Q: The target is a HAD domain-containing protein from Delftia.

Target sequence: MQAVATPPRGLLLLDIDDVLCLSNPFSVYHARGALSRPNDETKDEPKDIWKKLFHAEAVAALQELMAECRPLVVLTSSWLEIMDRQHFVEVFRRTGLGAVAEALHPYWDAPAGLGVSRQVAIARWLEAHHRGEPLLILDDLRSGESLVESEWDAAGHQILCAVDQGFHHGLLPPAIRALRTPYVRPAYW

Starting minibinder sequence: QPEYKRYLDKDEVDFVKIFLKRKKNRGYSDEEIIEAFVANFGDDFIRKKGFTVEQLREILRELQ

Backbone model:
């Protein structure tokens, strides 16, 4: 075993609502509208939408997590229902999260689909693509209700942000630890 | 004017239409589209604003 190996890049399974976006005042509705505006046509785009779409402390904390751990990012958000990869790249670049945009996994989305809980969507993605890398599921208590007391939570690889608080610096130590700790998925034996 | 405009402003109607059109373009049935809308946006539109599944169907019919 060589002693200088760069740690394996972890996987960040990232939610947006109640992690980054607190809808106070801007939400997915404002972001999607802004992304639909023709270049030469004016709409009533709020002046500060990209500064205020995501909660400032959540952005700062996520910037630090990205710098410390350099994970590949997989999106698990309901925003997947109305946004494509390039919409997300633009949102992240405009909100100060360019490191997230640059780190999107080749299999970058884990949509829930009809009748599929967040937990099932994540489990399916991990079964298909996870190869023992460190991982963090970063979600919230509302969107991630199905994740409460999950196997990933018990293993220290999940953070559920409080509704209306989002990600913040107090959550960085466990987030960093999760992204530096390999995770072996249990066999169904 | 259509009844759903009592509950949703123009930007909210535009958002709904974007969602519905994306799902139609991907081949989902009307029933599947309605289920997906309720699952992802029902709290914001239906619970909080009083928008209804019947109004959602009305907009969906307008897009056909």

A: Every structure and outcome here is a computed prediction, with no lab measurement behind it.

Q: If you tried arginine 22 to glutamine, lysine 23 to leucine and phenylalanine 41 to leucine in the binder, what would you anticipate?

A: A large predicted decline. In the binder's second helix, Arg22 and Lys23 form salt bridges with target Asp84 and Glu81, while Phe41, in the third, rests against target Tyr29 and Glu81. Both charges and a ring go together, and the variant cannot be placed reliably, so no single cause emerges.

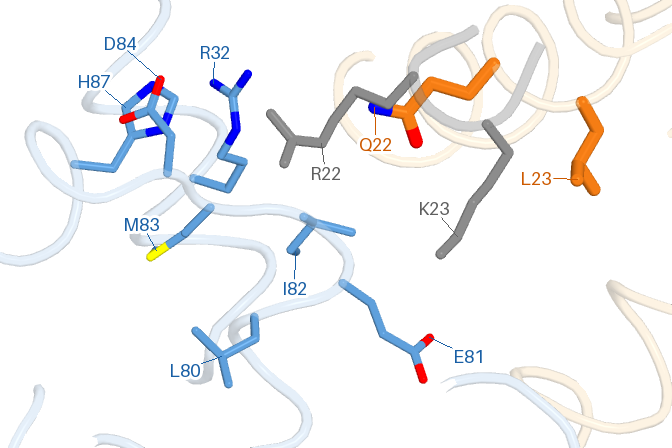
Arginine 22 to glutamine and lysine 23 to leucine near target Glu81 and Asp84, with old side chains gray, new ones orange and target residues blue. Only one of the repeated predictions is pictured each time, with dashes for its possible hydrogen bonds; the description keeps to bonds found in a majority of the models.

Q: How does isoleucine 18 to leucine affect recognition of the target?

A: Predicted recognition suffers. This second-helix position keeps its contact with target Arg32 and adds target Ile82, so the contacts don't explain the decline.

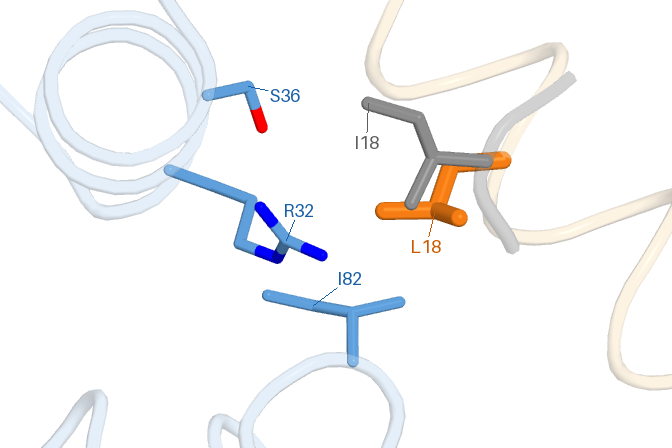
Isoleucine 18 to leucine beside target Arg32 and Ile82.

Q: By your best estimate, does aspartate 44 to leucine strengthen, weaken or preserve binding?

A: Strengthens it greatly, by this prediction. In the third helix, the binder's Asp44 hydrogen-bonds to target Tyr29. Leucine lies against that ring and target Ser27, while binder Glu12 takes up hydrogen bonding to the tyrosine. A nonpolar neighbour probably suits the ring better than a partly buried charge. Leu44 joins the running best.

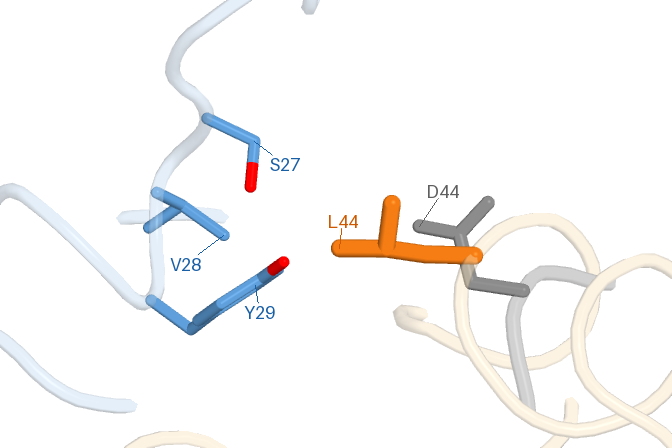
Aspartate 44 to leucine beside target Ser27 and Tyr29.

Q: What would you anticipate from isoleucine 18 to methionine?

A: A steep predicted decline. Isoleucine leans on target Arg32, but methionine yields no dependable model of the complex. Its longer, more flexible chain may fit poorly, though no contacts are available to confirm that.

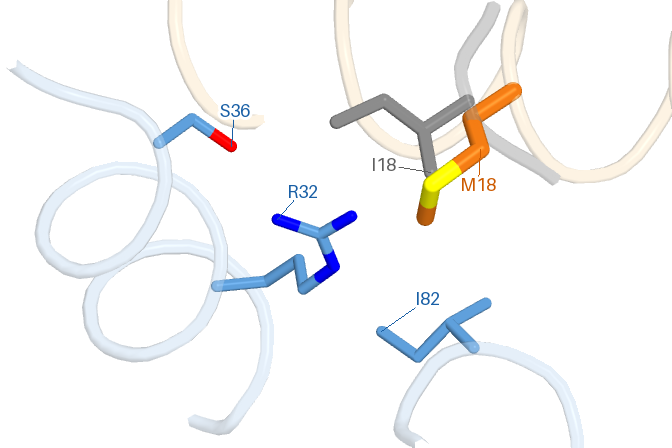
Isoleucine 18 to methionine near target Arg32 and Ile82.

Q: What happens to recognition with phenylalanine 15 to leucine, phenylalanine 19 to methionine and lysine 23 to tyrosine?

A: It suffers badly in the prediction. Binder Phe15 covers target Val28, Tyr29, Arg32 and Ile82; Phe19 meets target Glu81 and Ile82; and Lys23 pairs with that glutamate. Removing both rings and the charge plausibly undermines the second helix's grip, but the variant's placement is too uncertain to apportion blame.

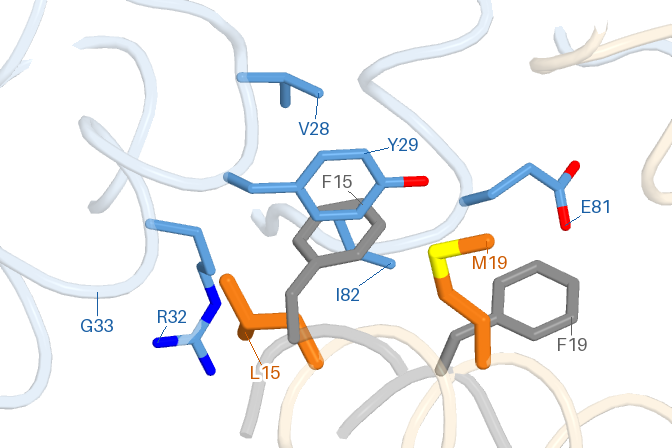
Phenylalanine 15 to leucine and phenylalanine 19 to methionine near target Val28, Tyr29 and Ile82.

Q: Does aspartate 11 to tyrosine strengthen, weaken or preserve binding?

A: Weakens it, as modelled. In the second helix, tyrosine reaches target His30 and Pro46 and hydrogen-bonds to the backbone of target Asp44. It gives up a salt bridge to target Arg37, which binder Asp14 takes over, while binder Lys10 comes close to that arginine. Repulsion there may offset the new packing.

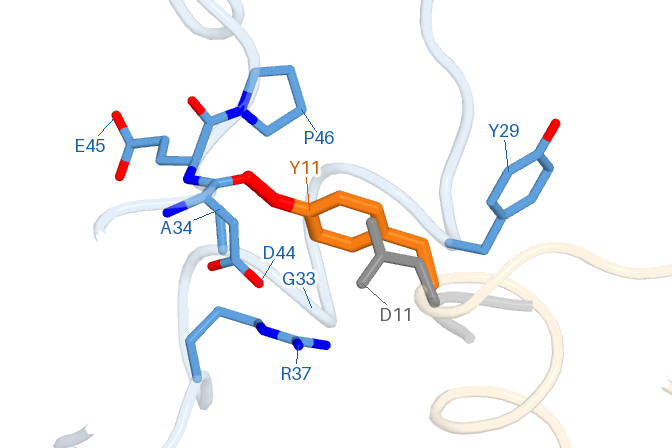
Aspartate 11 to tyrosine among target Arg37, Asp44 and Pro46.

Q: If you tried asparagine 40 to histidine with lysine 48 to glutamine, what would you expect?

A: A predicted improvement. Both sit in the third helix. Histidine keeps asparagine's contacts with target Ser78 and Glu81 and adds a hydrogen bond to the serine. Glutamine makes no lasting contact, but removes a positive charge near target Arg142. Either could help, and both carry forward.

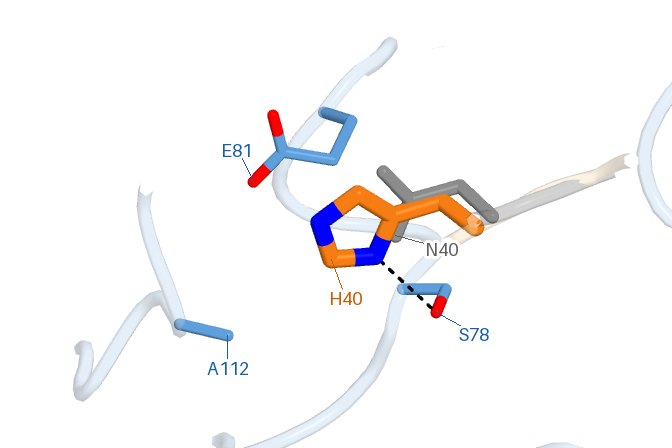
Asparagine 40 to histidine beside target Ser78 and Glu81.

Q: What does glutamate 12 to methionine do for recognition?

A: Predicted recognition improves. This second-helix position loses its hydrogen bond to target Tyr29, as does binder Lys49, but methionine stays against the ring and binder Asp11 now touches it too. Nonpolar cover again seems to suit this tyrosine. Met12 is kept.

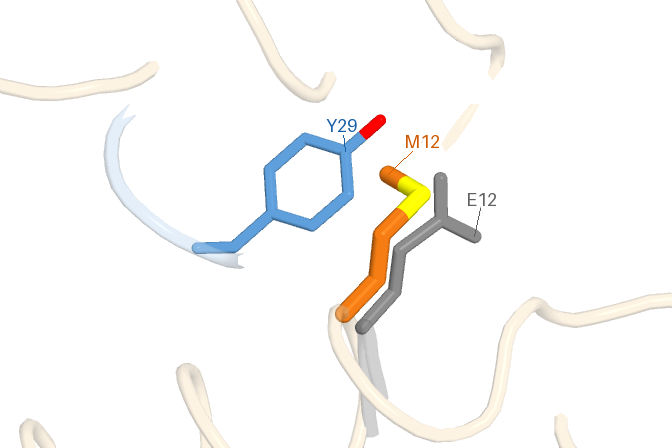
Glutamate 12 to methionine beside target Tyr29.

Q: What is your estimate for aspartate 11 to tyrosine, isoleucine 46 to methionine and leucine 63 to methionine?

A: Binding is preserved, by this prediction. Binder Tyr11 retains the contact with target Tyr29 and trades the salt bridge to target Arg37 for contacts with His30, Pro46 and the Asp44 backbone, perhaps an even exchange. Binder positions 46 and 63, in the third and fourth helices, make no consistent target contact before or after. The running best stands.

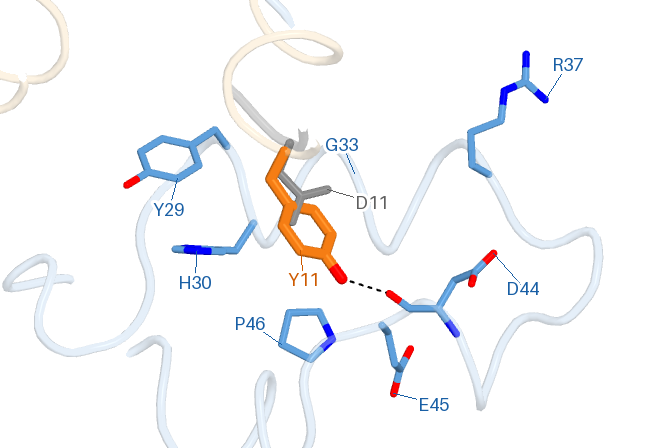
Aspartate 11 to tyrosine near target Tyr29, His30 and Pro46.

Q: What would you anticipate from aspartate 11 to tyrosine, isoleucine 18 to leucine and glutamine 64 to leucine?

A: A predicted improvement. Binder Tyr11 leaves target Arg37 and spreads across target Tyr29, His30, Asp44 and Pro46. Leu18 touches target Arg32 and Ile82, as isoleucine does by now, and the terminal Leu64 has no stable contact. Elsewhere, binder Arg47 meets target Arg142, and Gln48 hydrogen-bonds to the backbone of target Ser23. Tyr11 and Leu18 each fare worse alone in earlier designs, so context may matter, and none can take individual credit. All three carry forward.

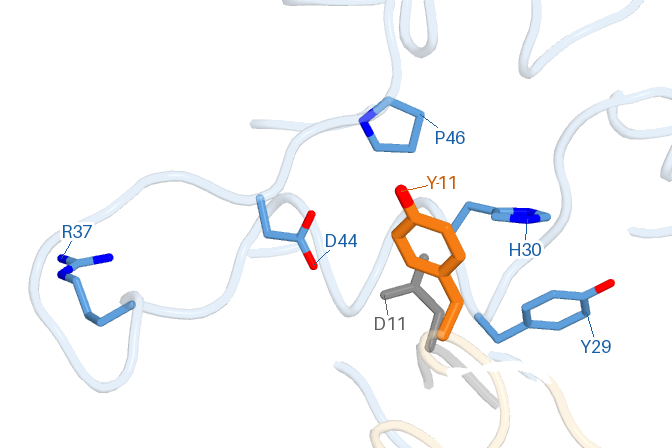
Aspartate 11 to tyrosine among target Tyr29, His30, Asp44 and Pro46.

Q: How is recognition affected by tyrosine 11 to phenylalanine, alanine 36 to isoleucine and phenylalanine 41 to leucine?

A: It is predicted to suffer greatly. Binder position 11 loses target Asp44, and position 41 loses target Val28. Ile36, in the third helix, presses against target Glu81 and Leu114, where alanine only grazes the leucine, and binder His40 shifts its contact with target Ser78. Lost packing or crowding could be responsible.

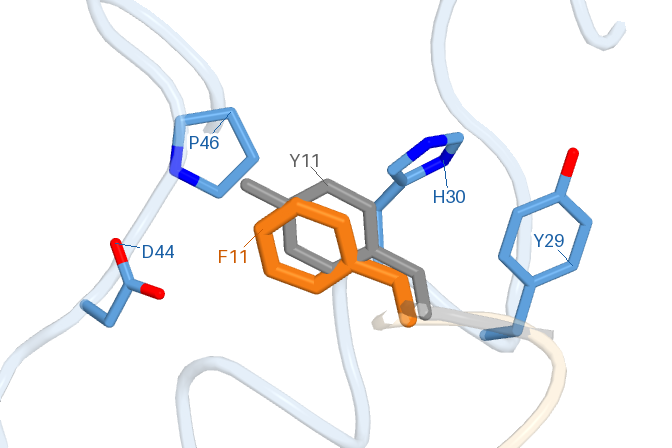
Tyrosine 11 to phenylalanine near target His30, Asp44 and Pro46.

Q: Do histidine 40 to phenylalanine, aspartate 43 to tyrosine and glutamine 48 to isoleucine strengthen, weaken or preserve binding?

A: They weaken it, by this computation. The new third-helix side chains still touch the target, but cannot reproduce His40's hydrogen bonds to target Ser78 and Ala112, Asp43's salt bridge to target Arg142, or Gln48's hydrogen bonds to target Ser23 and Tyr29. Packing alone seems a poor replacement for that combination.

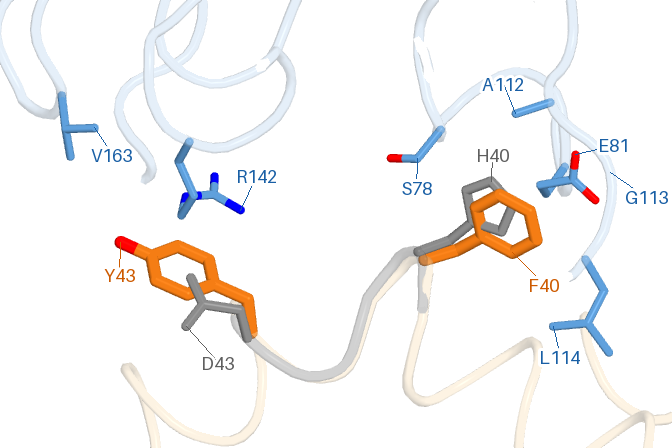
Histidine 40 to phenylalanine and aspartate 43 to tyrosine near target Ser78, Ala112 and Arg142.

Q: What would you expect from phenylalanine 15 to valine with leucine 44 to isoleucine?

A: A large predicted decline. Valine keeps target Tyr29 and Arg32 but cannot reach Val28 or Ile82. Isoleucine leaves target Tyr29, only brushing Asp17, Ser23 and Ser27. The hydrophobic core of the interface appears to loosen, though this step cannot separate the substitutions.

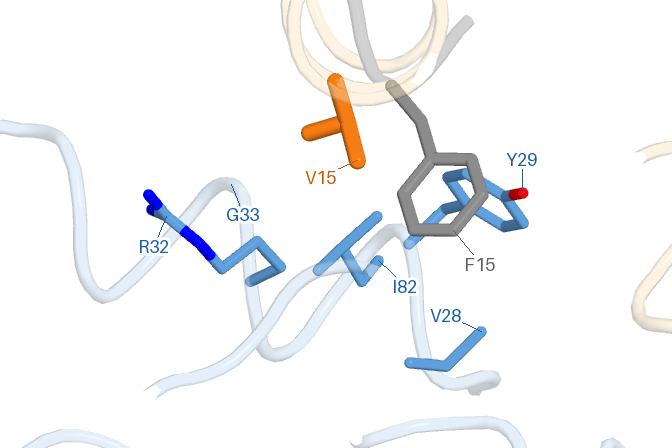
Phenylalanine 15 to valine near target Val28, Tyr29, Arg32 and Ile82.

Q: How does arginine 22 to lysine affect recognition?

A: It looks essentially the same in the prediction. Lysine just grazes target Glu81, giving up the salt bridge to target Asp84 and the contact with Ile82. It also escapes the like charge of target Arg32, which may compensate. Arg22 stays.

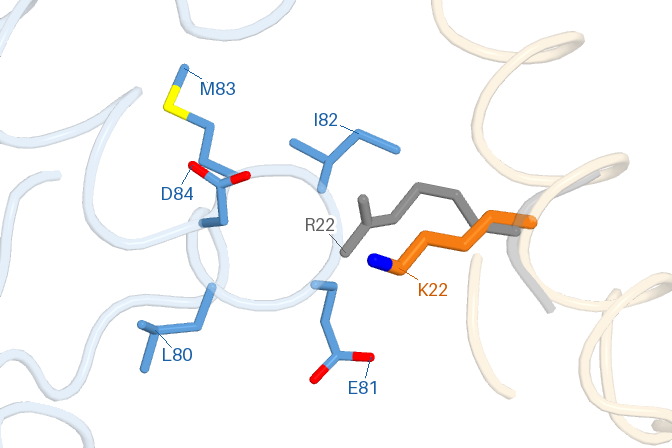
Arginine 22 to lysine near target Glu81, Ile82 and Asp84.

Q: Does phenylalanine 15 to leucine alone strengthen, weaken or preserve binding?

A: Weakens it sharply, as modelled. Leucine holds target Tyr29 and Ile82 but loses Val28 and Arg32, and binder Phe45 slips off the tyrosine. The broad ring seems necessary to span this patch, consistent with both earlier designs that shrink it.

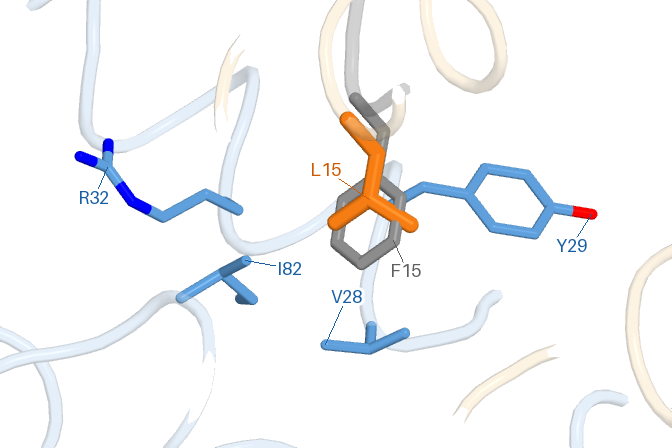
Phenylalanine 15 to leucine among target Val28, Tyr29, Arg32 and Ile82.

Q: And if you tried leucine 44 to isoleucine alone?

A: Essentially no predicted change. Isoleucine touches target Tyr29 and nearby residues only lightly, while binder Arg47 gains salt bridges to target Asp18 and Asp164, possibly making up the difference. This points to Val15 as the main problem in the earlier pair. Leu44 stays.

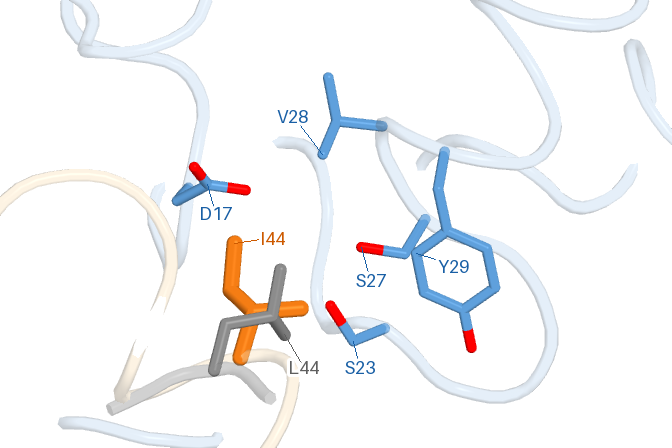
Leucine 44 to isoleucine near target Ser27, Val28 and Tyr29.

Q: What is the effect of histidine 40 to asparagine on recognition?

A: Predicted recognition is about the same, so His40 remains. Asparagine still rests on target Ser78 and Glu81, without the hydrogen bonds to Ser78 and Ala112. Those bonds therefore seem dispensable, hinting that the earlier gain owes more to replacing binder Lys48, although the surrounding design has since changed.

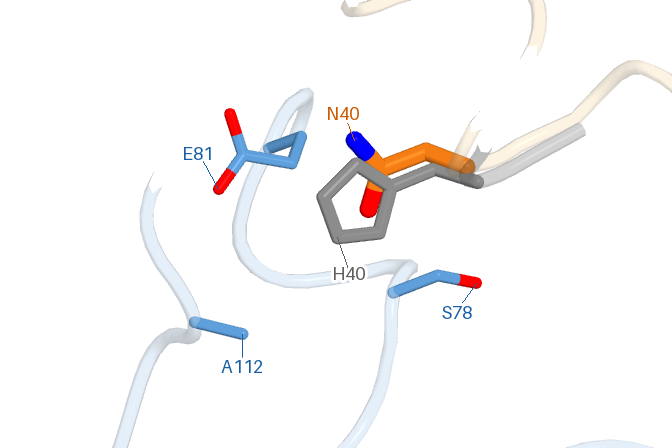
Histidine 40 to asparagine beside target Ser78, Glu81 and Ala112.

Q: Which design comes out best overall?

A: The one from the tenth step, predicted to bind far better than the start, with a confidently modelled interface. It carries Tyr11, Met12, Leu18, His40, Leu44, Gln48 and Leu64.

Final sequence: QPEYKRYLDKYMVDFVKLFLKRKKNRGYSDEEIIEAFVAHFGDLFIRQKGFTVEQLREILRELL

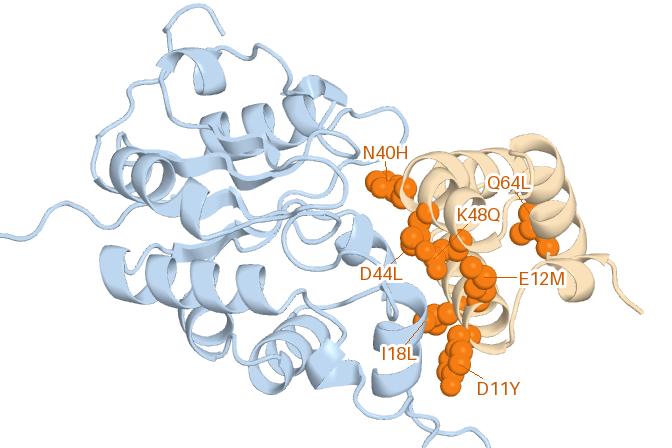
The final complex, with the target pale blue, the binder pale orange and side chains that differ from the start as orange spheres.

Q: What does this target want from a binder?

A: The predictions favor hydrophobic cover around target Val28, Tyr29 and Ile82, supplied by the binder's second and third helices. The clearest preferences are phenylalanine at binder position 15, leucine or isoleucine at 44, and methionine at 12. Phe19, Phe41 and Phe45 add aromatic packing, though none is tested alone, and Tyr11 and Leu18 appear in an improved design only in combination.

Around that core, the favored design keeps polar partners: Lys23 for target Glu81, Asp43 for target Arg142, and neutral Gln48 for target Ser23 and Tyr29, though their individual contributions are unresolved. Binder position 22 accepts arginine or lysine, and 40 accepts histidine or asparagine. The predictions argue against shrinking Phe15, placing methionine at 18, keeping acidic side chains at 12 and 44, or stripping the polar groups from 40, 43 and 48 together.